Researcher: How does a binder hold a mostly helical surface where acidic side chains, which are content in water, surround a few nonpolar ones? The target is the DNA mismatch repair protein MutT from Phyllobacterium, and the binder is a nanobody.

Target sequence: MDQIPLSATVDGVSAVCIRDGAFLLVERGREPSKGWLAFPGGRREEDETPQDAAIRELYEETGIVATGVSYLTTVTFDYSTPEFPSPKPFRLAVFLAHDPTGEAVAADDAAAVHWLRVDEMAAFDVTESVLEVAYDLASSFES

Starting nanobody: DVQLQASGGGSVQAGGSLRLSCVASQNLSIFYALGWYRQVPGSQRERVALITSDKINYAGSVEGRFTISRDNAKNSIYLQMNNLKPEDSAVYYCRAVLRRSYWGQGTQVTVSS

Modeller: It has to repay the cost of displacing that water through close fit and well-placed polar partners. Every structure and outcome here is computed, not measured. Numbering runs sequentially along each chain, without an antibody scheme, and the parent is the best design so far.

Researcher: The binder's Arg99, in CDR3, lies against the target's Glu132 and Tyr135, forms salt bridges with Glu132 and Asp136, and shares a backbone hydrogen bond with Glu132. Would an R99Q mutant lose grip?

Modeller: Yes, its predicted grip loosens sharply, and no reliable pose emerges. Glutamine is shorter and neutral, so it probably cannot stand in for arginine between these acids.

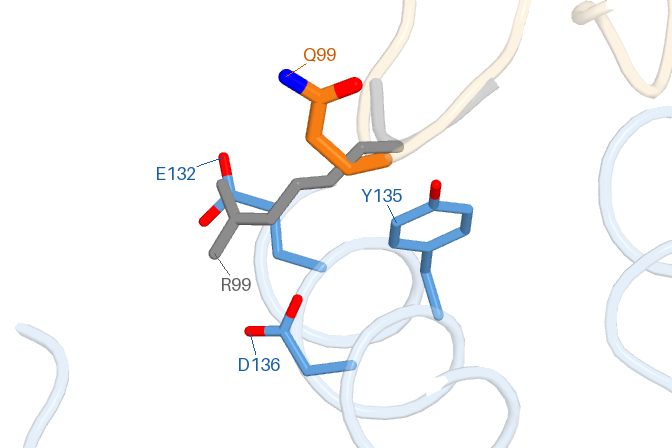
R99Q beside the target's Glu132, Tyr135 and Asp136, with the old side chain gray, the new one orange and target residues blue. In every panel, a dashed line is a polar contact in that particular model; the text follows the consensus of the predictions, so the two can differ.

Researcher: Thr52, in the binder's CDR2, only grazes the target's Asp119 and Ala123. Is T52I worth making?

Modeller: Probably not. Binding is predicted to fall steeply, with the binder's placement left uncertain. Such light contacts explain little, though isoleucine may be too bulky or too nonpolar beside an aspartate.

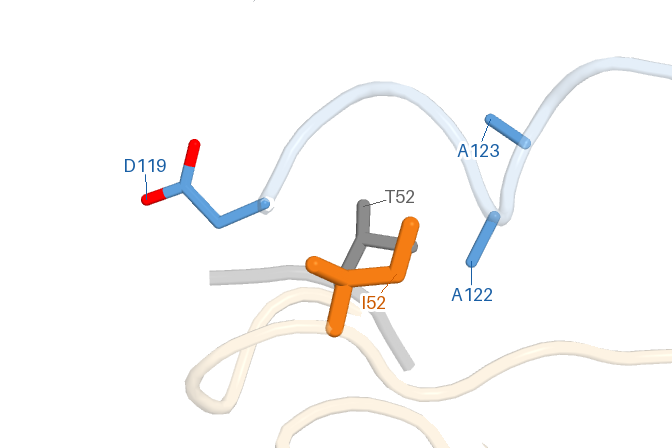
T52I with the target's Asp119, Ala122 and Ala123.

Researcher: The binder's Leu98, in CDR3, rests on the target's Tyr135. How does L98A compare with the parent?

Modeller: It is predicted to bind far worse, and has no dependable pose. Alanine likely falls short of the ring that leucine covers.

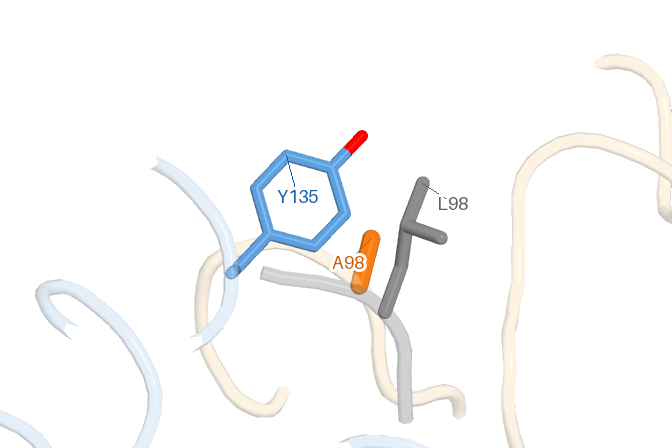
L98A with the target's Tyr135.

Researcher: Next door, the binder's Val97 sits against the target's Ala122. Would V97F strengthen the grip?

Modeller: No, the modelled grip is much weaker, and the complex is poorly defined. Valine nestles close to the helix, where a phenyl ring may have no room.

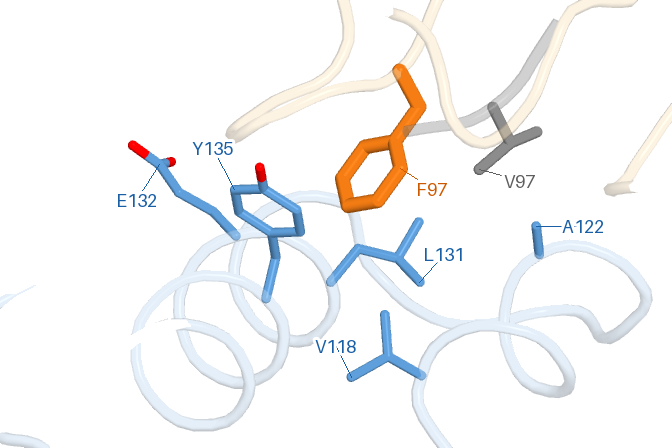
V97F among the target's Val118, Ala122, Leu131, Glu132 and Tyr135.

Researcher: Does L98F improve affinity, with an aromatic ring replacing the binder's leucine against the target's Tyr135?

Modeller: No, predicted affinity drops heavily, without a trustworthy pose. Aromatic rings can stack, but only at suitable angles. Taken with alanine, this suggests that leucine's size and shape matter as well as its nonpolar character.

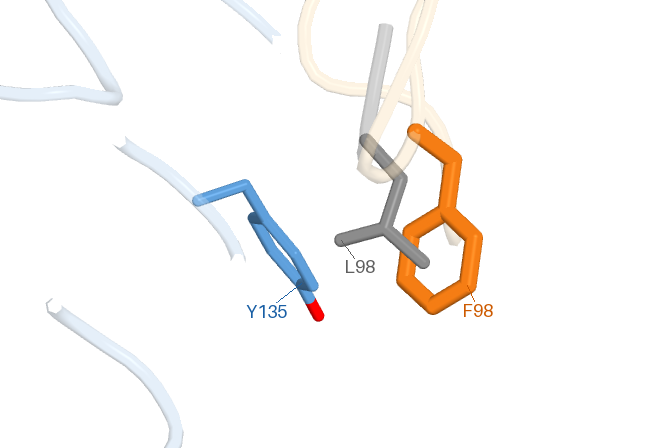
L98F with the target's Tyr135.

Researcher: Would the binder lose grip with L98S, which puts a hydroxyl where leucine meets the target's Tyr135?

Modeller: Yes, a large loss is predicted, and the binder finds no settled position. Serine is small and polar, so it presumably leaves the ring uncovered, as alanine would.

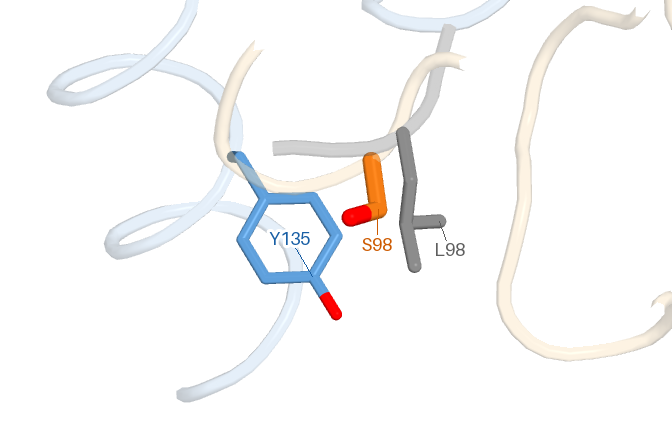
L98S with the target's Tyr135.

Researcher: The binder's Leu50, in CDR2, leans on the target's Ala123. Is there a case for L50P?

Modeller: Probably not, since computed binding falls a long way and no convincing complex forms. Proline gives up leucine's reach and lacks a backbone NH, so it may both lose the contact and distort the binder.

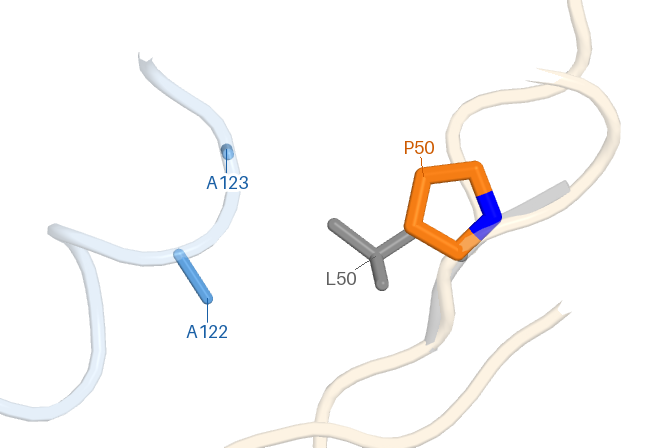
L50P, laid onto the earlier design's pose, with the target's Ala122 and Ala123.

Researcher: Ser53, also in the binder's CDR2, hydrogen-bonds to the target's Asp119. Where does S53R stand against the parent?

Modeller: It is predicted to bind better, and becomes the parent. The contacts do not explain why: Arg53 merely brushes Asp119, the hydrogen bond is gone, and the binder's Asp54 now approaches the like-charged Glu120 of the target. Added positive charge near an acidic surface may help from a distance.

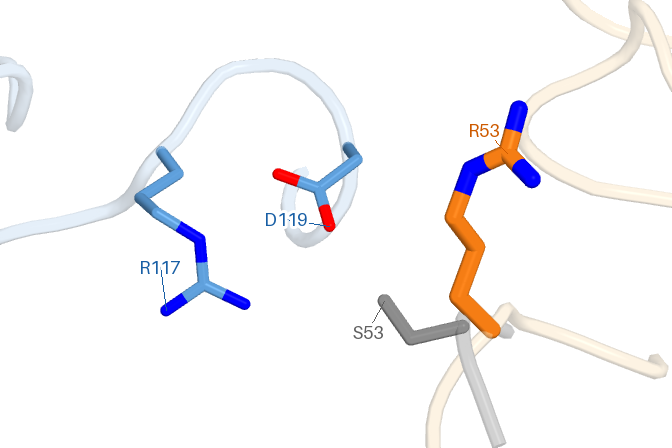
S53R with the target's Arg117 and Asp119.

Researcher: In this parent, the binder's Arg99 lies along the target's Glu132, Tyr135 and Asp136, with a salt bridge to Asp136 and the backbone hydrogen bond to Glu132. Would R99K strengthen the grip?

Modeller: No, it weakens the predicted grip greatly. Lys99 still contacts Glu132 and Tyr135 and pairs with Asp136, but loses the backbone bond and the packing against Asp136, while the binder's Arg53 settles against the target's Asp119. Charge alone seems insufficient. Both lysine and glutamine lack arginine's broad, flat guanidinium group, which may be what fits here.

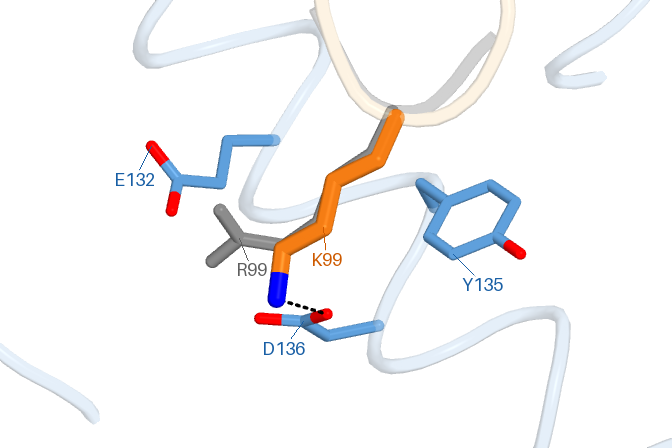
R99K with the target's Glu132, Tyr135 and Asp136.

Researcher: The binder's Ser101, in CDR3, hydrogen-bonds to the target's Glu128 through both backbone and side chain. Does S101T raise affinity?

Modeller: No, modelled affinity drops. Thr101 loses those bonds and only skims the target's Leu131, although the binder's Arg100 gains a salt bridge to the target's Glu132. The extra methyl branch may disturb the local geometry while offering little contact in return.

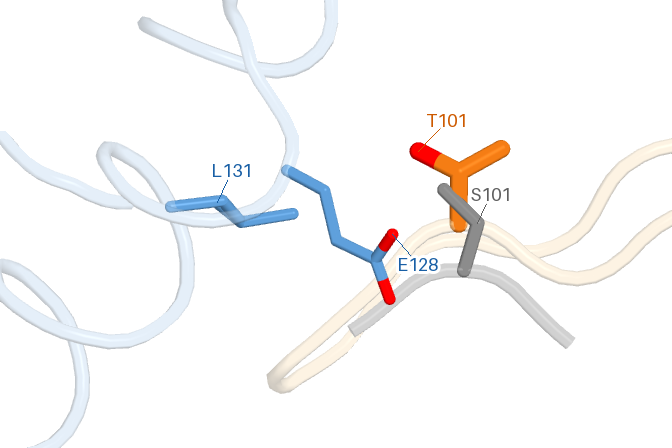
S101T with the target's Glu128 and Leu131.

Researcher: Arg95, in the binder's CDR3, initially hydrogen-bonds to the backbone of the target's Ala122, but in this parent makes only faint contact with Ala122 and Leu131. Would R95K loosen the hold?

Modeller: Yes, it is predicted to loosen drastically, leaving no credible pose. The parent's contacts do not account for that. Arginine may support the loop or reach the target's backbone in a way lysine cannot.

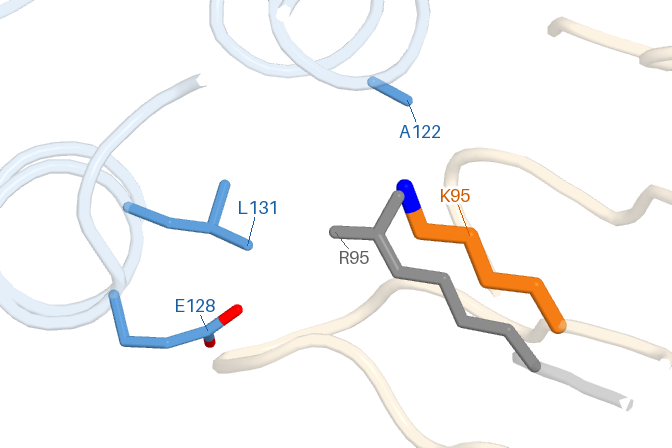
R95K with the target's Ala122, Glu128 and Leu131.

Researcher: The binder's Ala33, in CDR1, is just within reach of the target's Ala122. Is A33V worthwhile?

Modeller: Probably not. A severe fall in binding is predicted, and the docking becomes uncertain. What looks like a gap to fill may be too narrow for a branched side chain.

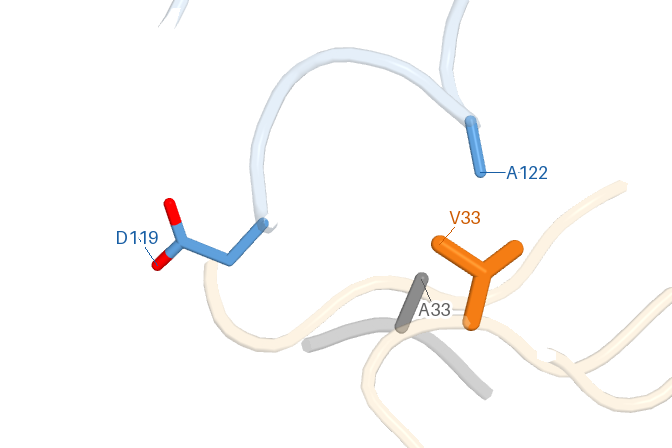
A33V with the target's Asp119 and Ala122.

Researcher: Beside it, the binder's Tyr32 presses against the target's Val118, Asp119 and Tyr135. How does Y32W compare?

Modeller: Its computed binding is far worse than the parent's, with no well-defined pose. Tyrosine spans residues from neighbouring helices, and the wider indole probably fits poorly between them.

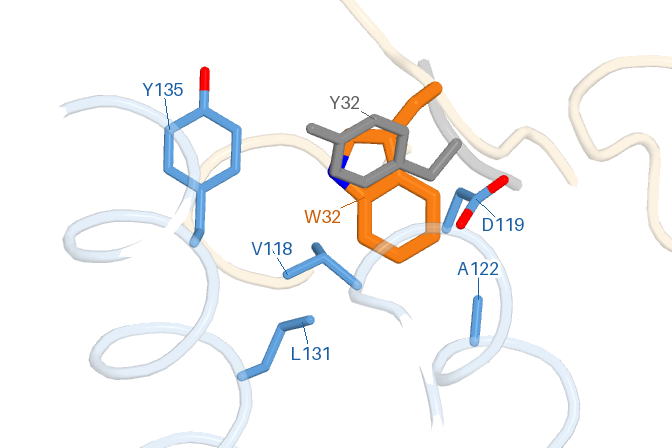
Y32W among the target's Val118, Asp119, Ala122, Leu131 and Tyr135.

Researcher: Would L50Q tighten the hold where the binder's leucine meets the target's Ala123?

Modeller: No, the predicted hold is much weaker, and no pose is reliable. An alanine methyl offers an amide no hydrogen-bonding partner. Glutamine and proline differ greatly, so their shared problem is plausibly the loss of leucine's nonpolar contact.

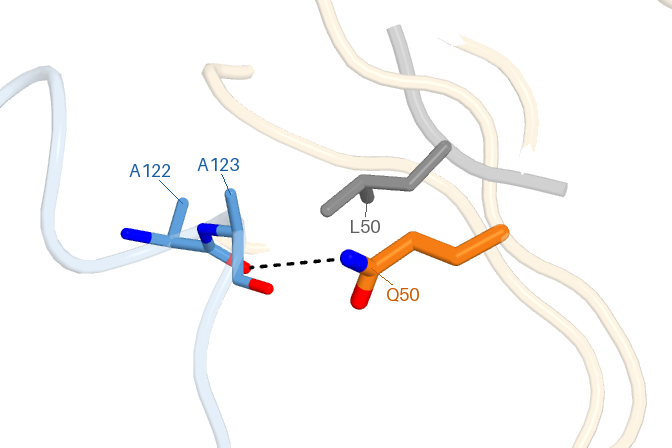
L50Q with the target's Ala122 and Ala123.

Researcher: With Arg53 in the parent, the binder's Leu98 still rests on the target's Tyr135. Does L98F improve affinity in this background?

Modeller: No, predicted affinity again drops steeply and the placement is unresolved. The same result in both parents points to a local mismatch of shape.

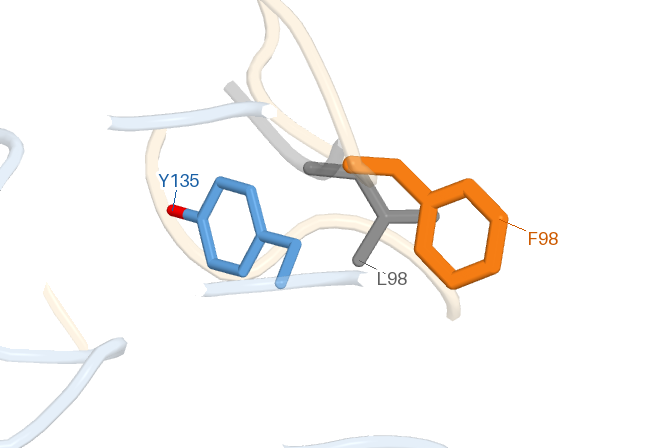
L98F in the Arg53 background, with the target's Tyr135.

Researcher: A33G removes the binder methyl that lightly touches the target's Ala122. Would that mutant lose grip?

Modeller: No, its predicted grip tightens, and it becomes the parent. Gly33 still only grazes Ala122, and the binder's Ser101 loses hydrogen bonding to the target's Glu128, so the contacts show no clear cause. Given the valine result, less bulk may let the surfaces sit more comfortably, or glycine may free the loop to adjust.

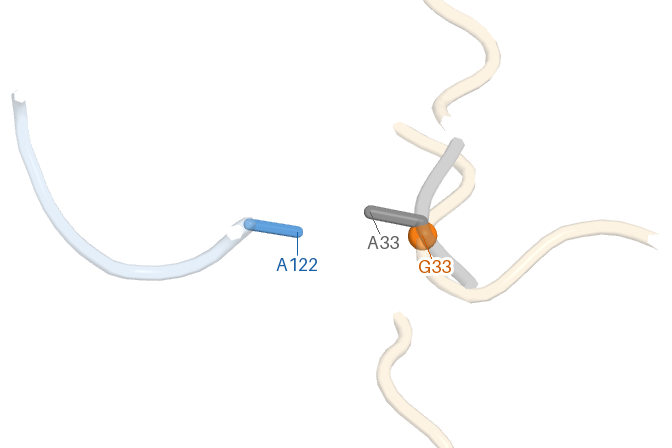
A33G with the target's Ala122.

Researcher: That leaves the binder's Ser101 in glancing contact with the target's Leu131. Is S101R worth making?

Modeller: Probably, yes. A gain in binding is predicted, and the replacement is carried forward. Arg101 forms a salt bridge with the target's Glu128, hydrogen-bonds to the backbone of Phe124 and Val126, and lies against Val126 and Leu131. The binder's Val97 also gains packing on Leu131. Unlike threonine, arginine is slender near its backbone and long enough to reach the target's loop, which probably lets it use charge, hydrogen bonds and nonpolar surface together.

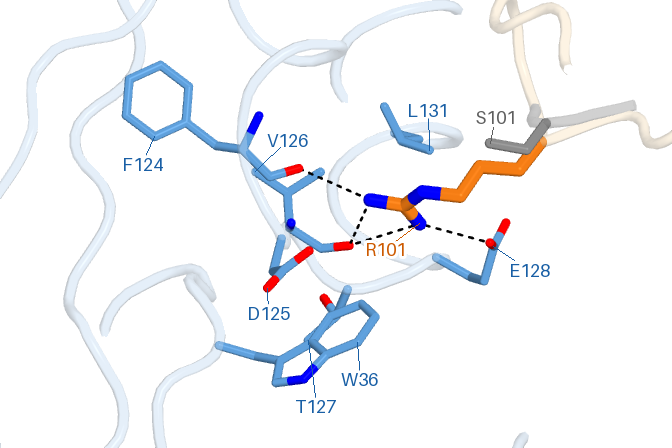
S101R among the target's Trp36, Phe124, Asp125, Val126, Thr127, Glu128 and Leu131.

Researcher: The binder's Arg53 makes only marginal contact with the target's Asp119. How does R53K compare with the parent?

Modeller: It is predicted to bind comparably, so the parent keeps arginine. Lys53 forms a salt bridge with Asp119, yet brings no clear benefit. Positive charge in this neighbourhood may matter more than any particular pairing.

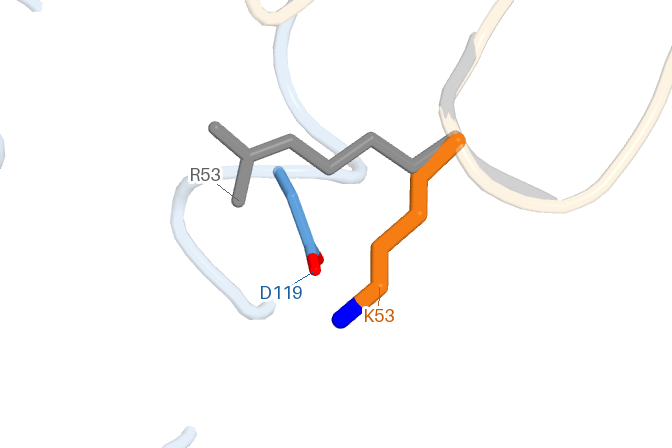
R53K with the target's Asp119.

Researcher: Which design comes out best overall?

Modeller: The one carrying S53R, A33G and S101R. It is predicted to bind far better than the starting nanobody, with a confidently modelled interface.

Final nanobody: DVQLQASGGGSVQAGGSLRLSCVASQNLSIFYGLGWYRQVPGSQRERVALITRDKINYAGSVEGRFTISRDNAKNSIYLQMNNLKPEDSAVYYCRAVLRRRYWGQGTQVTVSS

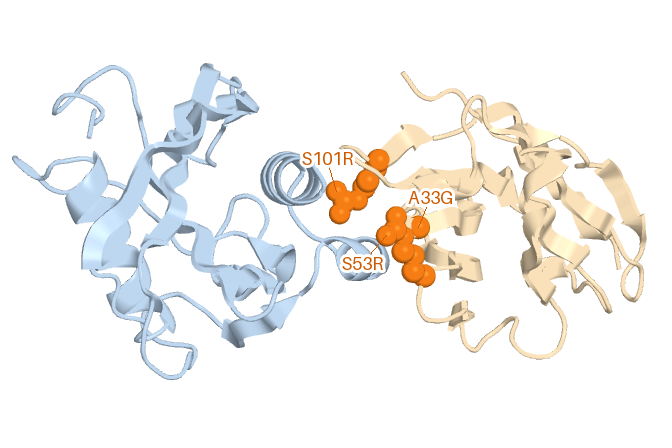
The whole final complex, with the target pale blue, the binder pale orange and side chains that differ from the start shown as orange spheres.

Researcher: What does this target want from a binder?

Modeller: The predictions favor closely fitted side chains over its nonpolar patch. The binder's Tyr32 covers the target's Val118 and Tyr135, Leu50 meets Ala123, Val97 meets Ala122 and Leu131, and Leu98 rests on Tyr135. Position 33 does best with glycine.

Around that patch they favor arginines. The binder's Arg99 pairs with the target's Asp136, and Arg101 with Glu128 while also bonding to the loop backbone. Arg95 bonds to the backbone of Ala122 in the final model. The binder's Arg100 pairs with Glu132 and its framework Arg47 bonds to the backbone of Ala123, though neither is tested by replacement. Position 53 accepts either arginine or lysine.

They disfavor extra bulk at binder positions 32, 33, 52 and 97, every tested departure from leucine at 50 and 98, and threonine at 101. Above all, a similar side chain is no guarantee of a similar fit: lysine keeps the charge at 95 and 99, yet is predicted to bind far worse at both.